User: The target is the sulfur carrier protein ThiS from Shewanella: MSVSNESALIALHVNDSRHQVPQGTTLSELLAILAVDSDSVALVSNGQVIPKSQWQNIACEPNAHIELFGAVAGG

The starting nanobody, numbered sequentially along its chain, is: QVQLVESGGGLVQPGGSLRLSCVDSRSISSYPQHNWYRQAPGKERELVAALYPLGIRGYADSVKGRFTISRDNAKNTVYLQMRDLKPEDTAVYYCNLGNGIFPSDGPWGQGTQVTVSS

Expert: Every structure and binding effect here is a computed prediction, not a measurement.

User: Do Y59→A and G100→D weaken the nanobody's binding?

Expert: Yes, predicted binding falls sharply, so the starting sequence stays as the working design. Its Y59, in CDR2, forms backbone hydrogen bonds with target S7 and L9, while G100, in CDR3, grazes target H19, I33 and L34. The variant has no reliable pose. Alanine can still make backbone bonds, so a charge beside the hydrophobic I33 and L34 is the likelier suspect.

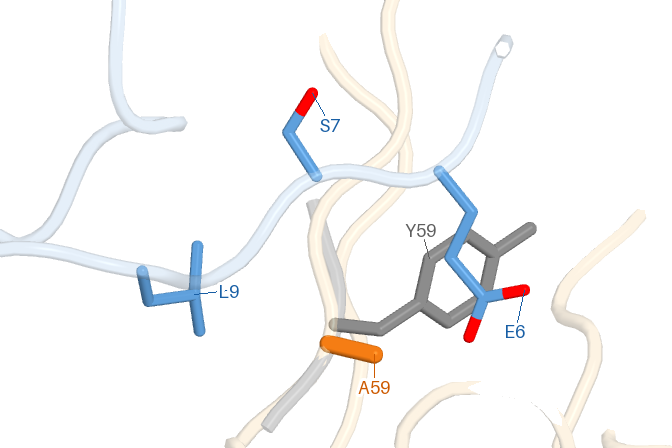
Y59→A near target E6, S7 and L9, with the old side chain gray, the new one orange and target residues blue. These views use one predicted model apiece and draw its polar contacts as dashes; some don't hold up in repeat predictions, and the text doesn't count them.

User: Do P53→V, G55→D and I101→M compromise binding relative to the working design?

Expert: No, they are a predicted improvement, and all three carry forward. In CDR2, V53 rests on target helix residues A32 and I33 as proline did, position 55 still makes no lasting contact, and L54 leaves target A32. In CDR3, M101 keeps isoleucine's backbone bond to target H19 and its packing on L34 and V36, and also reaches V14 and N15. Methionine's longer, flexible chain may fill this mostly hydrophobic patch better, though its contribution isn't isolated.

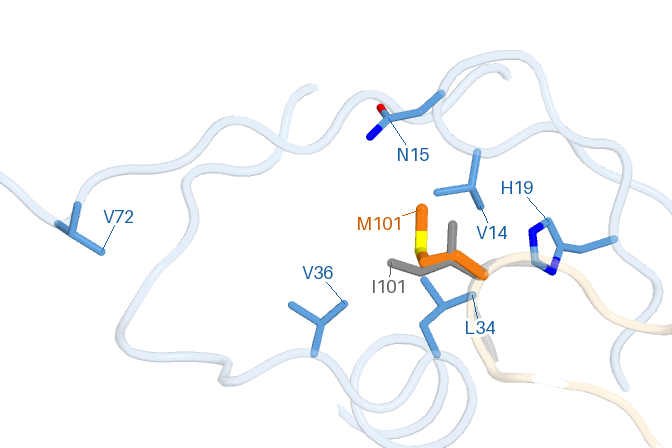
I101→M among target V14, N15, H19, L34 and V36.

User: Do V53→F and P103→H give better affinity than the working design has?

Expert: No, predicted affinity is much poorer, and the variant cannot be placed with confidence. The binder's V53 lies against target A32 and I33, and its P103, in CDR3, against target H19. Phenylalanine may be too bulky for that helix face, and losing proline may loosen CDR3.

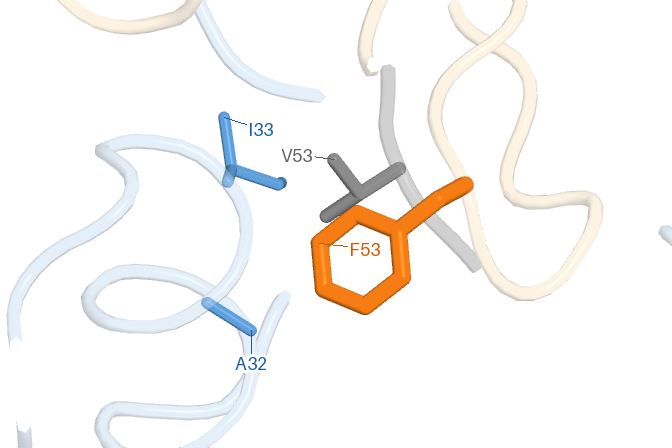
V53→F beside target A32 and I33.

User: If we introduce R57→S and F102→L, should we expect the binder to improve?

Expert: No, expect a steep decline, with no dependable pose. R57 in CDR2 only brushes target N5, S7 and P22, and F102 in CDR3 only brushes target S17 and H19. Such light contacts don't explain so large a loss.

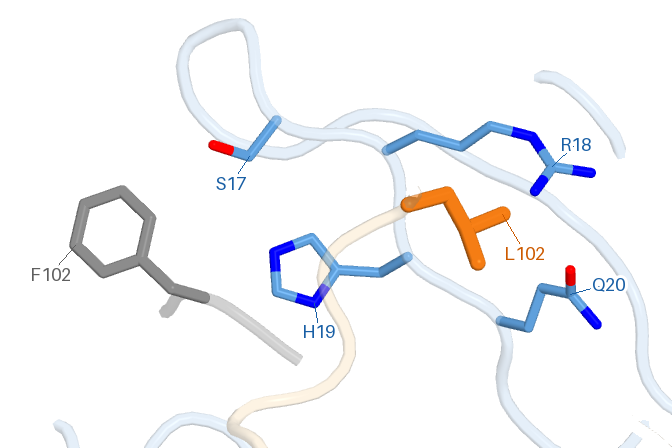
F102→L, laid onto the earlier design's pose, near target S17, R18 and H19.

User: Do Y52→I and P103→Y weaken binding?

Expert: Yes, greatly, according to the prediction, and no clear binding arrangement emerges. The binder's Y52, in CDR2, hydrogen-bonds to the backbone of target Q20 and lies against P22 and I33, bridging a strand and the helix. Isoleucine's side chain cannot make that bond. The binder also gives up the proline that meets target H19, so either loss could matter.

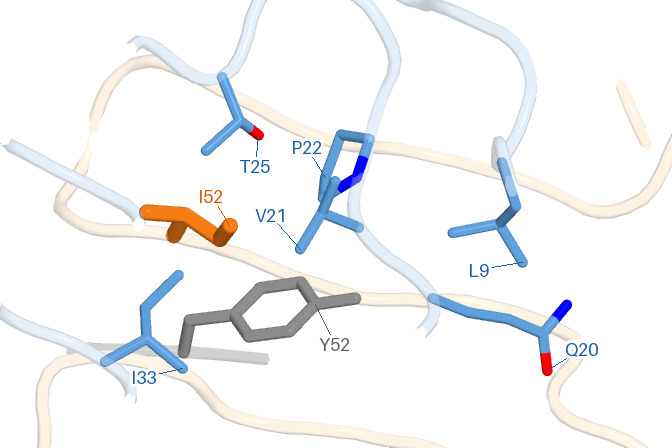
Y52→I near target Q20, P22 and I33.

User: Do G58→R and G100→N compromise binding?

Expert: Yes, severely in the prediction, which leaves the pose unresolved. The binder's G58, in CDR2, skims target S7, L9 and P22, and its G100 skims H19, I33 and L34. Glycine allows close approach and unusual backbone angles, and larger residues may forfeit either.

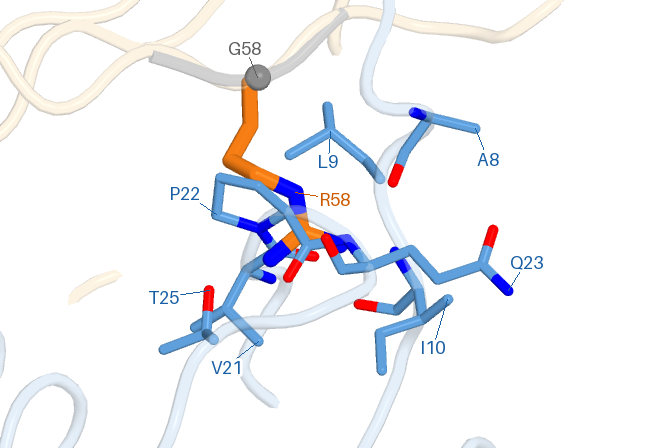
G58→R, laid onto the earlier design's pose, near target L9, V21 and P22.

User: Do R57→K and M101→A give better affinity?

Expert: No, predicted affinity is poorer. The binder's K57 remains at the fringe, much like arginine. A101 keeps the backbone bond to target H19 but loses the packing on V14, N15, L34 and V36. The binder's G100 and F102 gain backbone bonds to target H19 and R18, respectively, while P103 comes off H19. Those bonds apparently cannot replace a buried methionine.

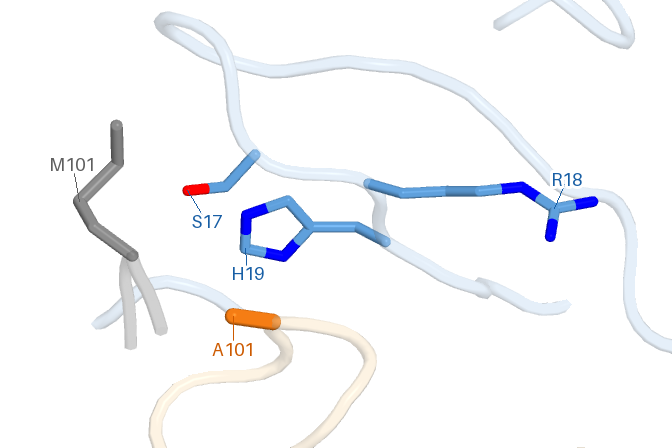
M101→A near target S17, R18 and H19, with the old binder laid onto the new pose.

User: With Y52→F and I56→P, should we expect improvement?

Expert: No, expect a large decline and no trustworthy pose. Phenylalanine keeps the ring at binder position 52 but lacks the hydroxyl for bonding to target Q20. Proline replaces a CDR2 isoleucine that touches target P22 and E29, and could distort the loop. The two effects cannot be separated.

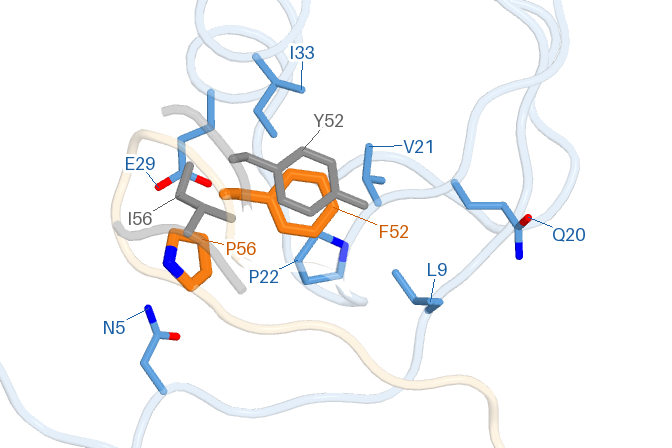
Y52→F and I56→P near target Q20, P22, E29 and I33.

User: Do Y52→T and R57→E weaken binding?

Expert: Yes, predicted binding is far weaker. The binder's T52 still meets target P22 and I33 but loses the bond to Q20, and E57 is as peripheral as arginine was. The binder's Q33 now bonds to the Q20 backbone, and its P32 and L54 reach target I33 and E29, respectively. These gains seem not to offset the missing tyrosine, the charge reversal, or both.

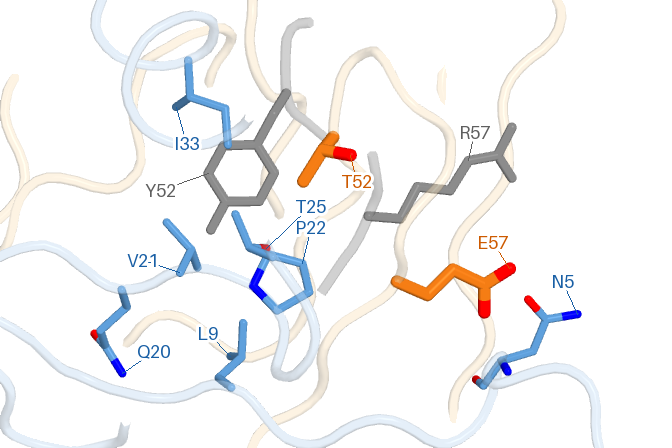
Y52→T and R57→E near target N5, Q20, P22 and I33.

User: Do I56→L and Y59→S compromise binding?

Expert: No, the prediction improves, and both join the working design. The binder's L56 keeps contact with target E29 and trades P22 for I33, a natural hydrophobic partner. S59 preserves the backbone bonds to target S7 and L9, so these need no aromatic ring. Framework K64 loses its contact with target A8. The contacts don't reveal which substitution helps.

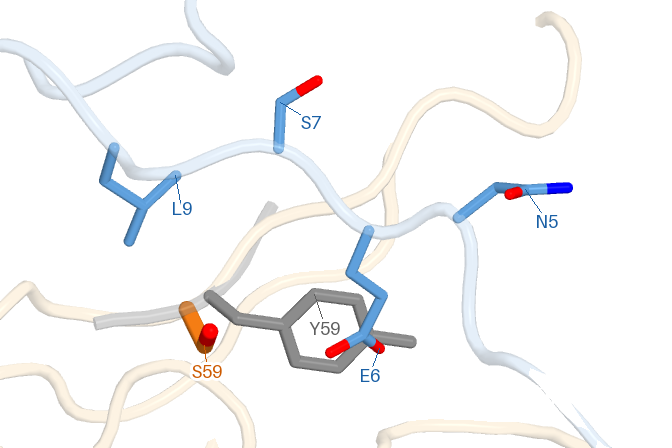
Y59→S beside target E6, S7 and L9.

User: Do R57→Y and G100→V give better affinity?

Expert: No, computed affinity is far poorer, with no convincing placement. The binder's R57 makes only glancing contact with target E6, S7 and P22. Its G100 sits by target H19, I33 and L34, where variants with acidic, neutral polar and now hydrophobic replacements all fare badly. That suggests a limit on space or backbone shape, although another substitution accompanies each.

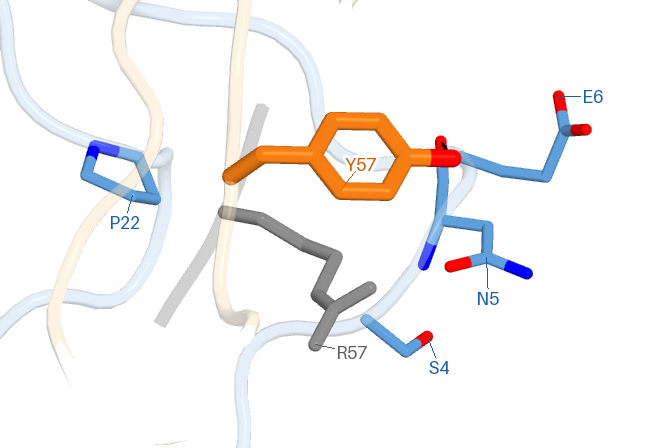
R57→Y near target N5, E6 and P22.

User: If we introduce S59→F and N99→L, should we expect improvement?

Expert: Yes, improvement is expected, and both enter the working design. The binder's F59 keeps the backbone bonds to target S7 and L9 and adds a ring against E6. Framework K64 gains contacts with target E6 and A8, and M101 gains a backbone bond with target L34. Position 99, in CDR3, has no persistent target contact before or after, so any benefit from leucine is probably indirect, perhaps through loop shape.

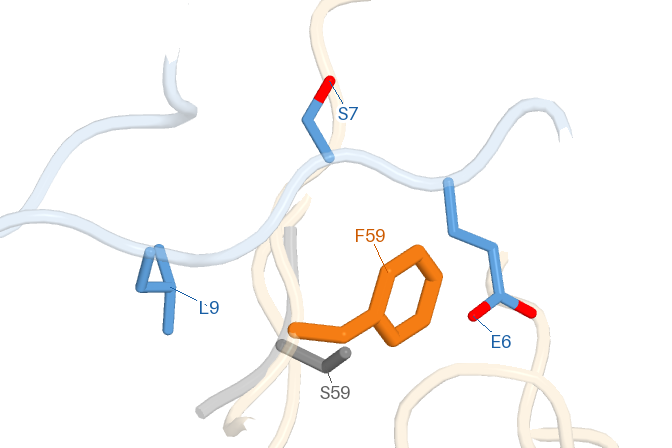
S59→F beside target E6, S7 and L9.

User: Do P32→F and G58→R weaken binding?

Expert: Yes, the predicted loss is large, and the pose becomes uncertain. The binder's P32, in CDR1, lightly touches target A32, I33 and A35, while G58 lies near target S7, L9 and P22. Both replacements add bulk that may not fit, and this repeats the poor showing of arginine at 58.

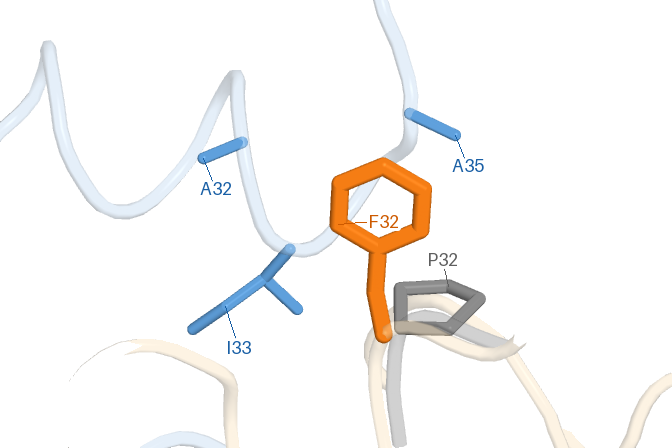
P32→F, laid onto the earlier design's pose, near target A32, I33 and A35.

User: Do V53→P, L56→I and F59→Y compromise binding?

Expert: Yes, restoring these starting residues lowers predicted binding. The binder's P53 still covers target A32 and I33, and I56 touches P22 and I33 as well as E29. Y59 keeps its backbone bonds but loses the packing on target E6. The binder's L54 moves from target E29 to A32, and its P32 meets target A35. Broader contact is not necessarily a better fit, and no single reversal can be blamed.

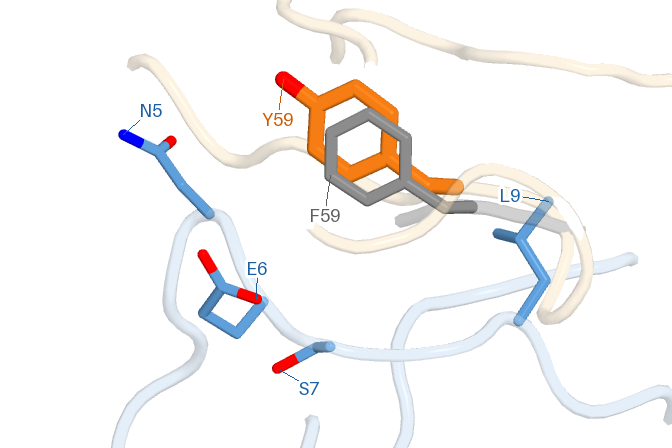
F59→Y beside target E6, S7 and L9.

User: Do P32→G, G100→A and M101→Q give better affinity?

Expert: No, poorer affinity is predicted. The binder's G32 loses proline's faint contact with the target, while A100 settles against target L34 and A35. Q101 merely grazes target H19 and L34, giving up methionine's packing on V14, N15, L34 and V36 and its backbone bond with L34. Glutamine is similar in length, but its polar tip probably suits this patch poorly.

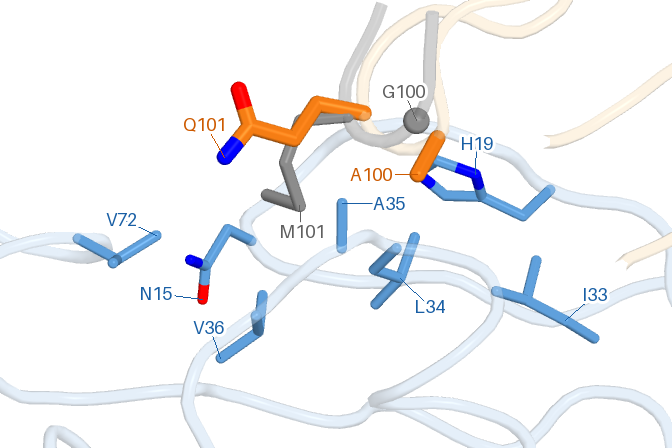
M101→Q and G100→A near target H19, L34, A35 and V36.

User: With L54→P and P103→G, should we expect improvement?

Expert: No, expect a major decline. The binder's L54, in CDR2, rests on target E29 and its P103 on target H19, and neither replacement holds a contact. The binder's V53 also leaves target A32 and I33, suggesting that proline at 54 bends CDR2 away from the helix, though the looser CDR3 may contribute.

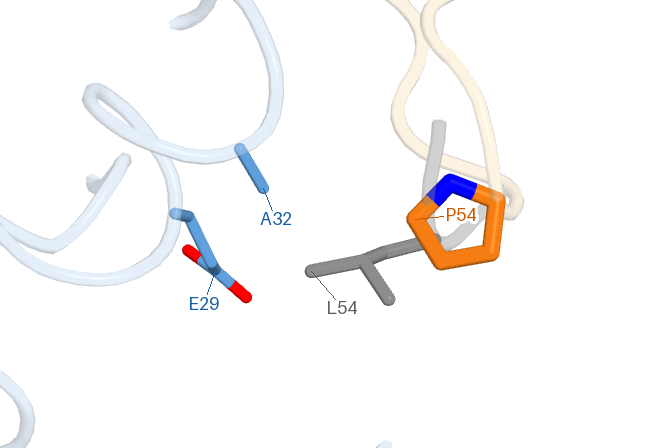
L54→P near target E29 and A32.

User: Do Y52→I, V53→I and G100→D weaken binding?

Expert: Yes, predicted binding drops steeply, and no pose is credible. The binder loses the tyrosine that bonds to target Q20, enlarges the side chain facing target A32 and I33, and puts a charge near target L34. I52 and D100 both appear in earlier poor variants, so this says little about I53.

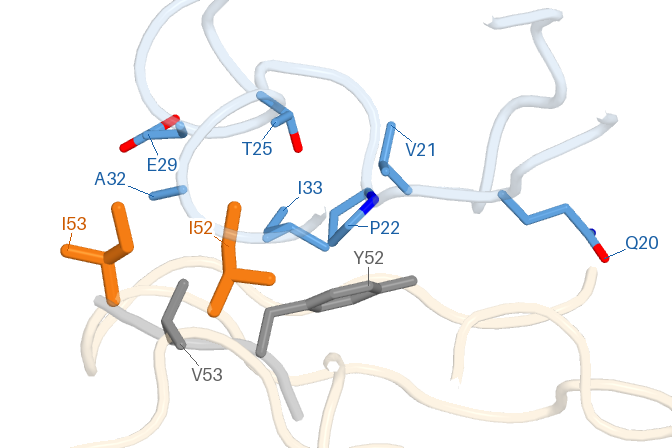
Y52→I and V53→I near target Q20, P22, A32 and I33.

User: Do F59→Y and M101→L compromise binding?

Expert: Yes, they are predicted to compromise it. The binder's Y59 matches phenylalanine's contacts this time, including target E6. L101 keeps the backbone bond with target L34 and the packing on L34 and V36, but no longer reaches V14 or N15. That points to reach mattering alongside hydrophobicity, though the added hydroxyl at 59 could also cost something.

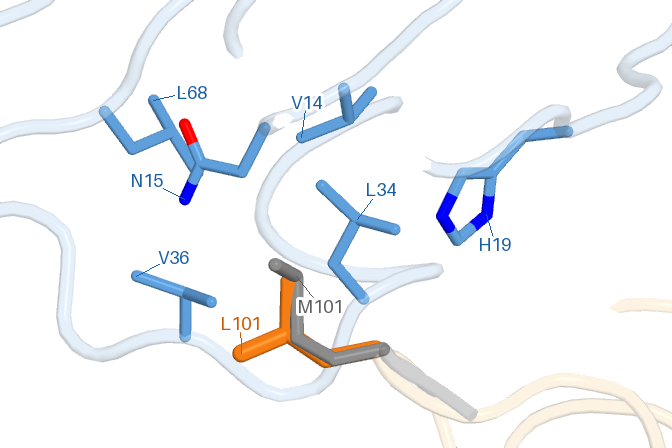
M101→L among target V14, N15, L34 and V36.

User: Do Y52→R and M101→R give better affinity?

Expert: No, predicted affinity is much poorer, and the pose shifts. The binder's R52 retains the bond to target Q20 and the contacts with P22 and I33. R101 abandons methionine's patch for target H19, which the binder's P103 leaves. New contacts from binder Q33, L99 and G100 to target I33, L34 and Q20, respectively, do not compensate. Burying arginine's charge in that patch is probably too costly.

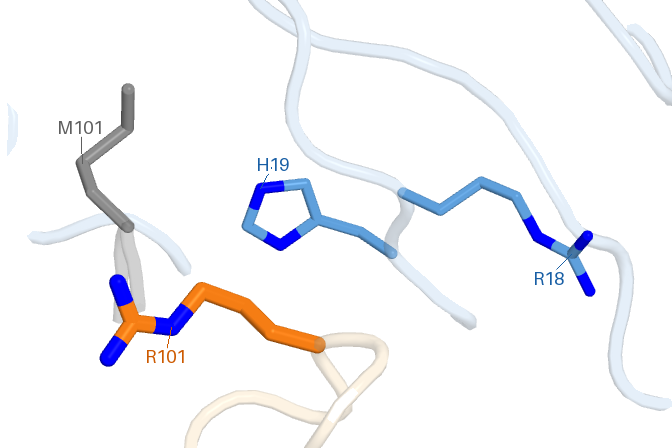
M101→R near target R18 and H19, with the old binder laid onto the new pose.

User: Which design comes out best overall?

Expert: The working design, carrying P53→V, G55→D, I56→L, Y59→F, N99→L and I101→M. It is predicted to bind far better than the start, with a confidently modelled interface.

Its sequence is: QVQLVESGGGLVQPGGSLRLSCVDSRSISSYPQHNWYRQAPGKERELVAALYVLDLRGFADSVKGRFTISRDNAKNTVYLQMRDLKPEDTAVYYCNLGLGMFPSDGPWGQGTQVTVSS

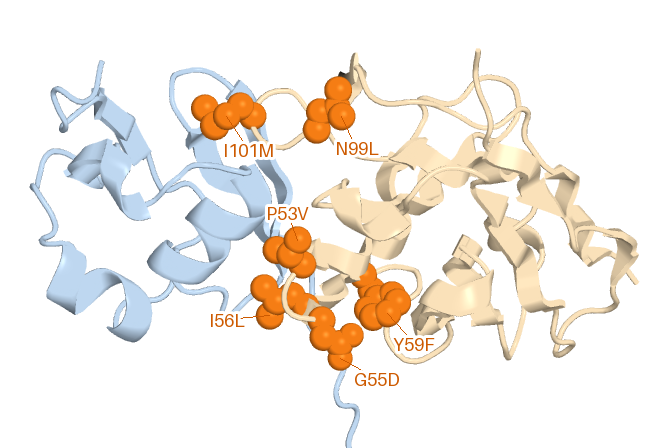
The whole final complex, with the target pale blue, the binder pale orange and side chains that differ from the start as orange spheres.

User: What does this target want from a binder?

Expert: The predictions favor a long, flexible hydrophobic side chain at binder position 101, with methionine reaching target V14, N15, L34 and V36. In CDR2 they favor tyrosine at 52, bonding to target Q20 and covering P22 and I33, and modest aliphatic residues against the helix: V53 on target A32 and I33, and L54 and L56 on E29. Position 59 supplies backbone bonds to target S7 and L9, and phenylalanine there adds packing on E6. The binder's P103 meets target H19, while framework L47 covers target L9 and Q20, and K64 and G65 engage the loop around target E6.

The predictions disfavor short, polar or charged residues at binder position 101, replacing Y52 or P103, proline at 54 or 56, and bulk at 32, 53, 58 or 100. Every variant combines substitutions, so these preferences are inferences, firmest where several variants agree.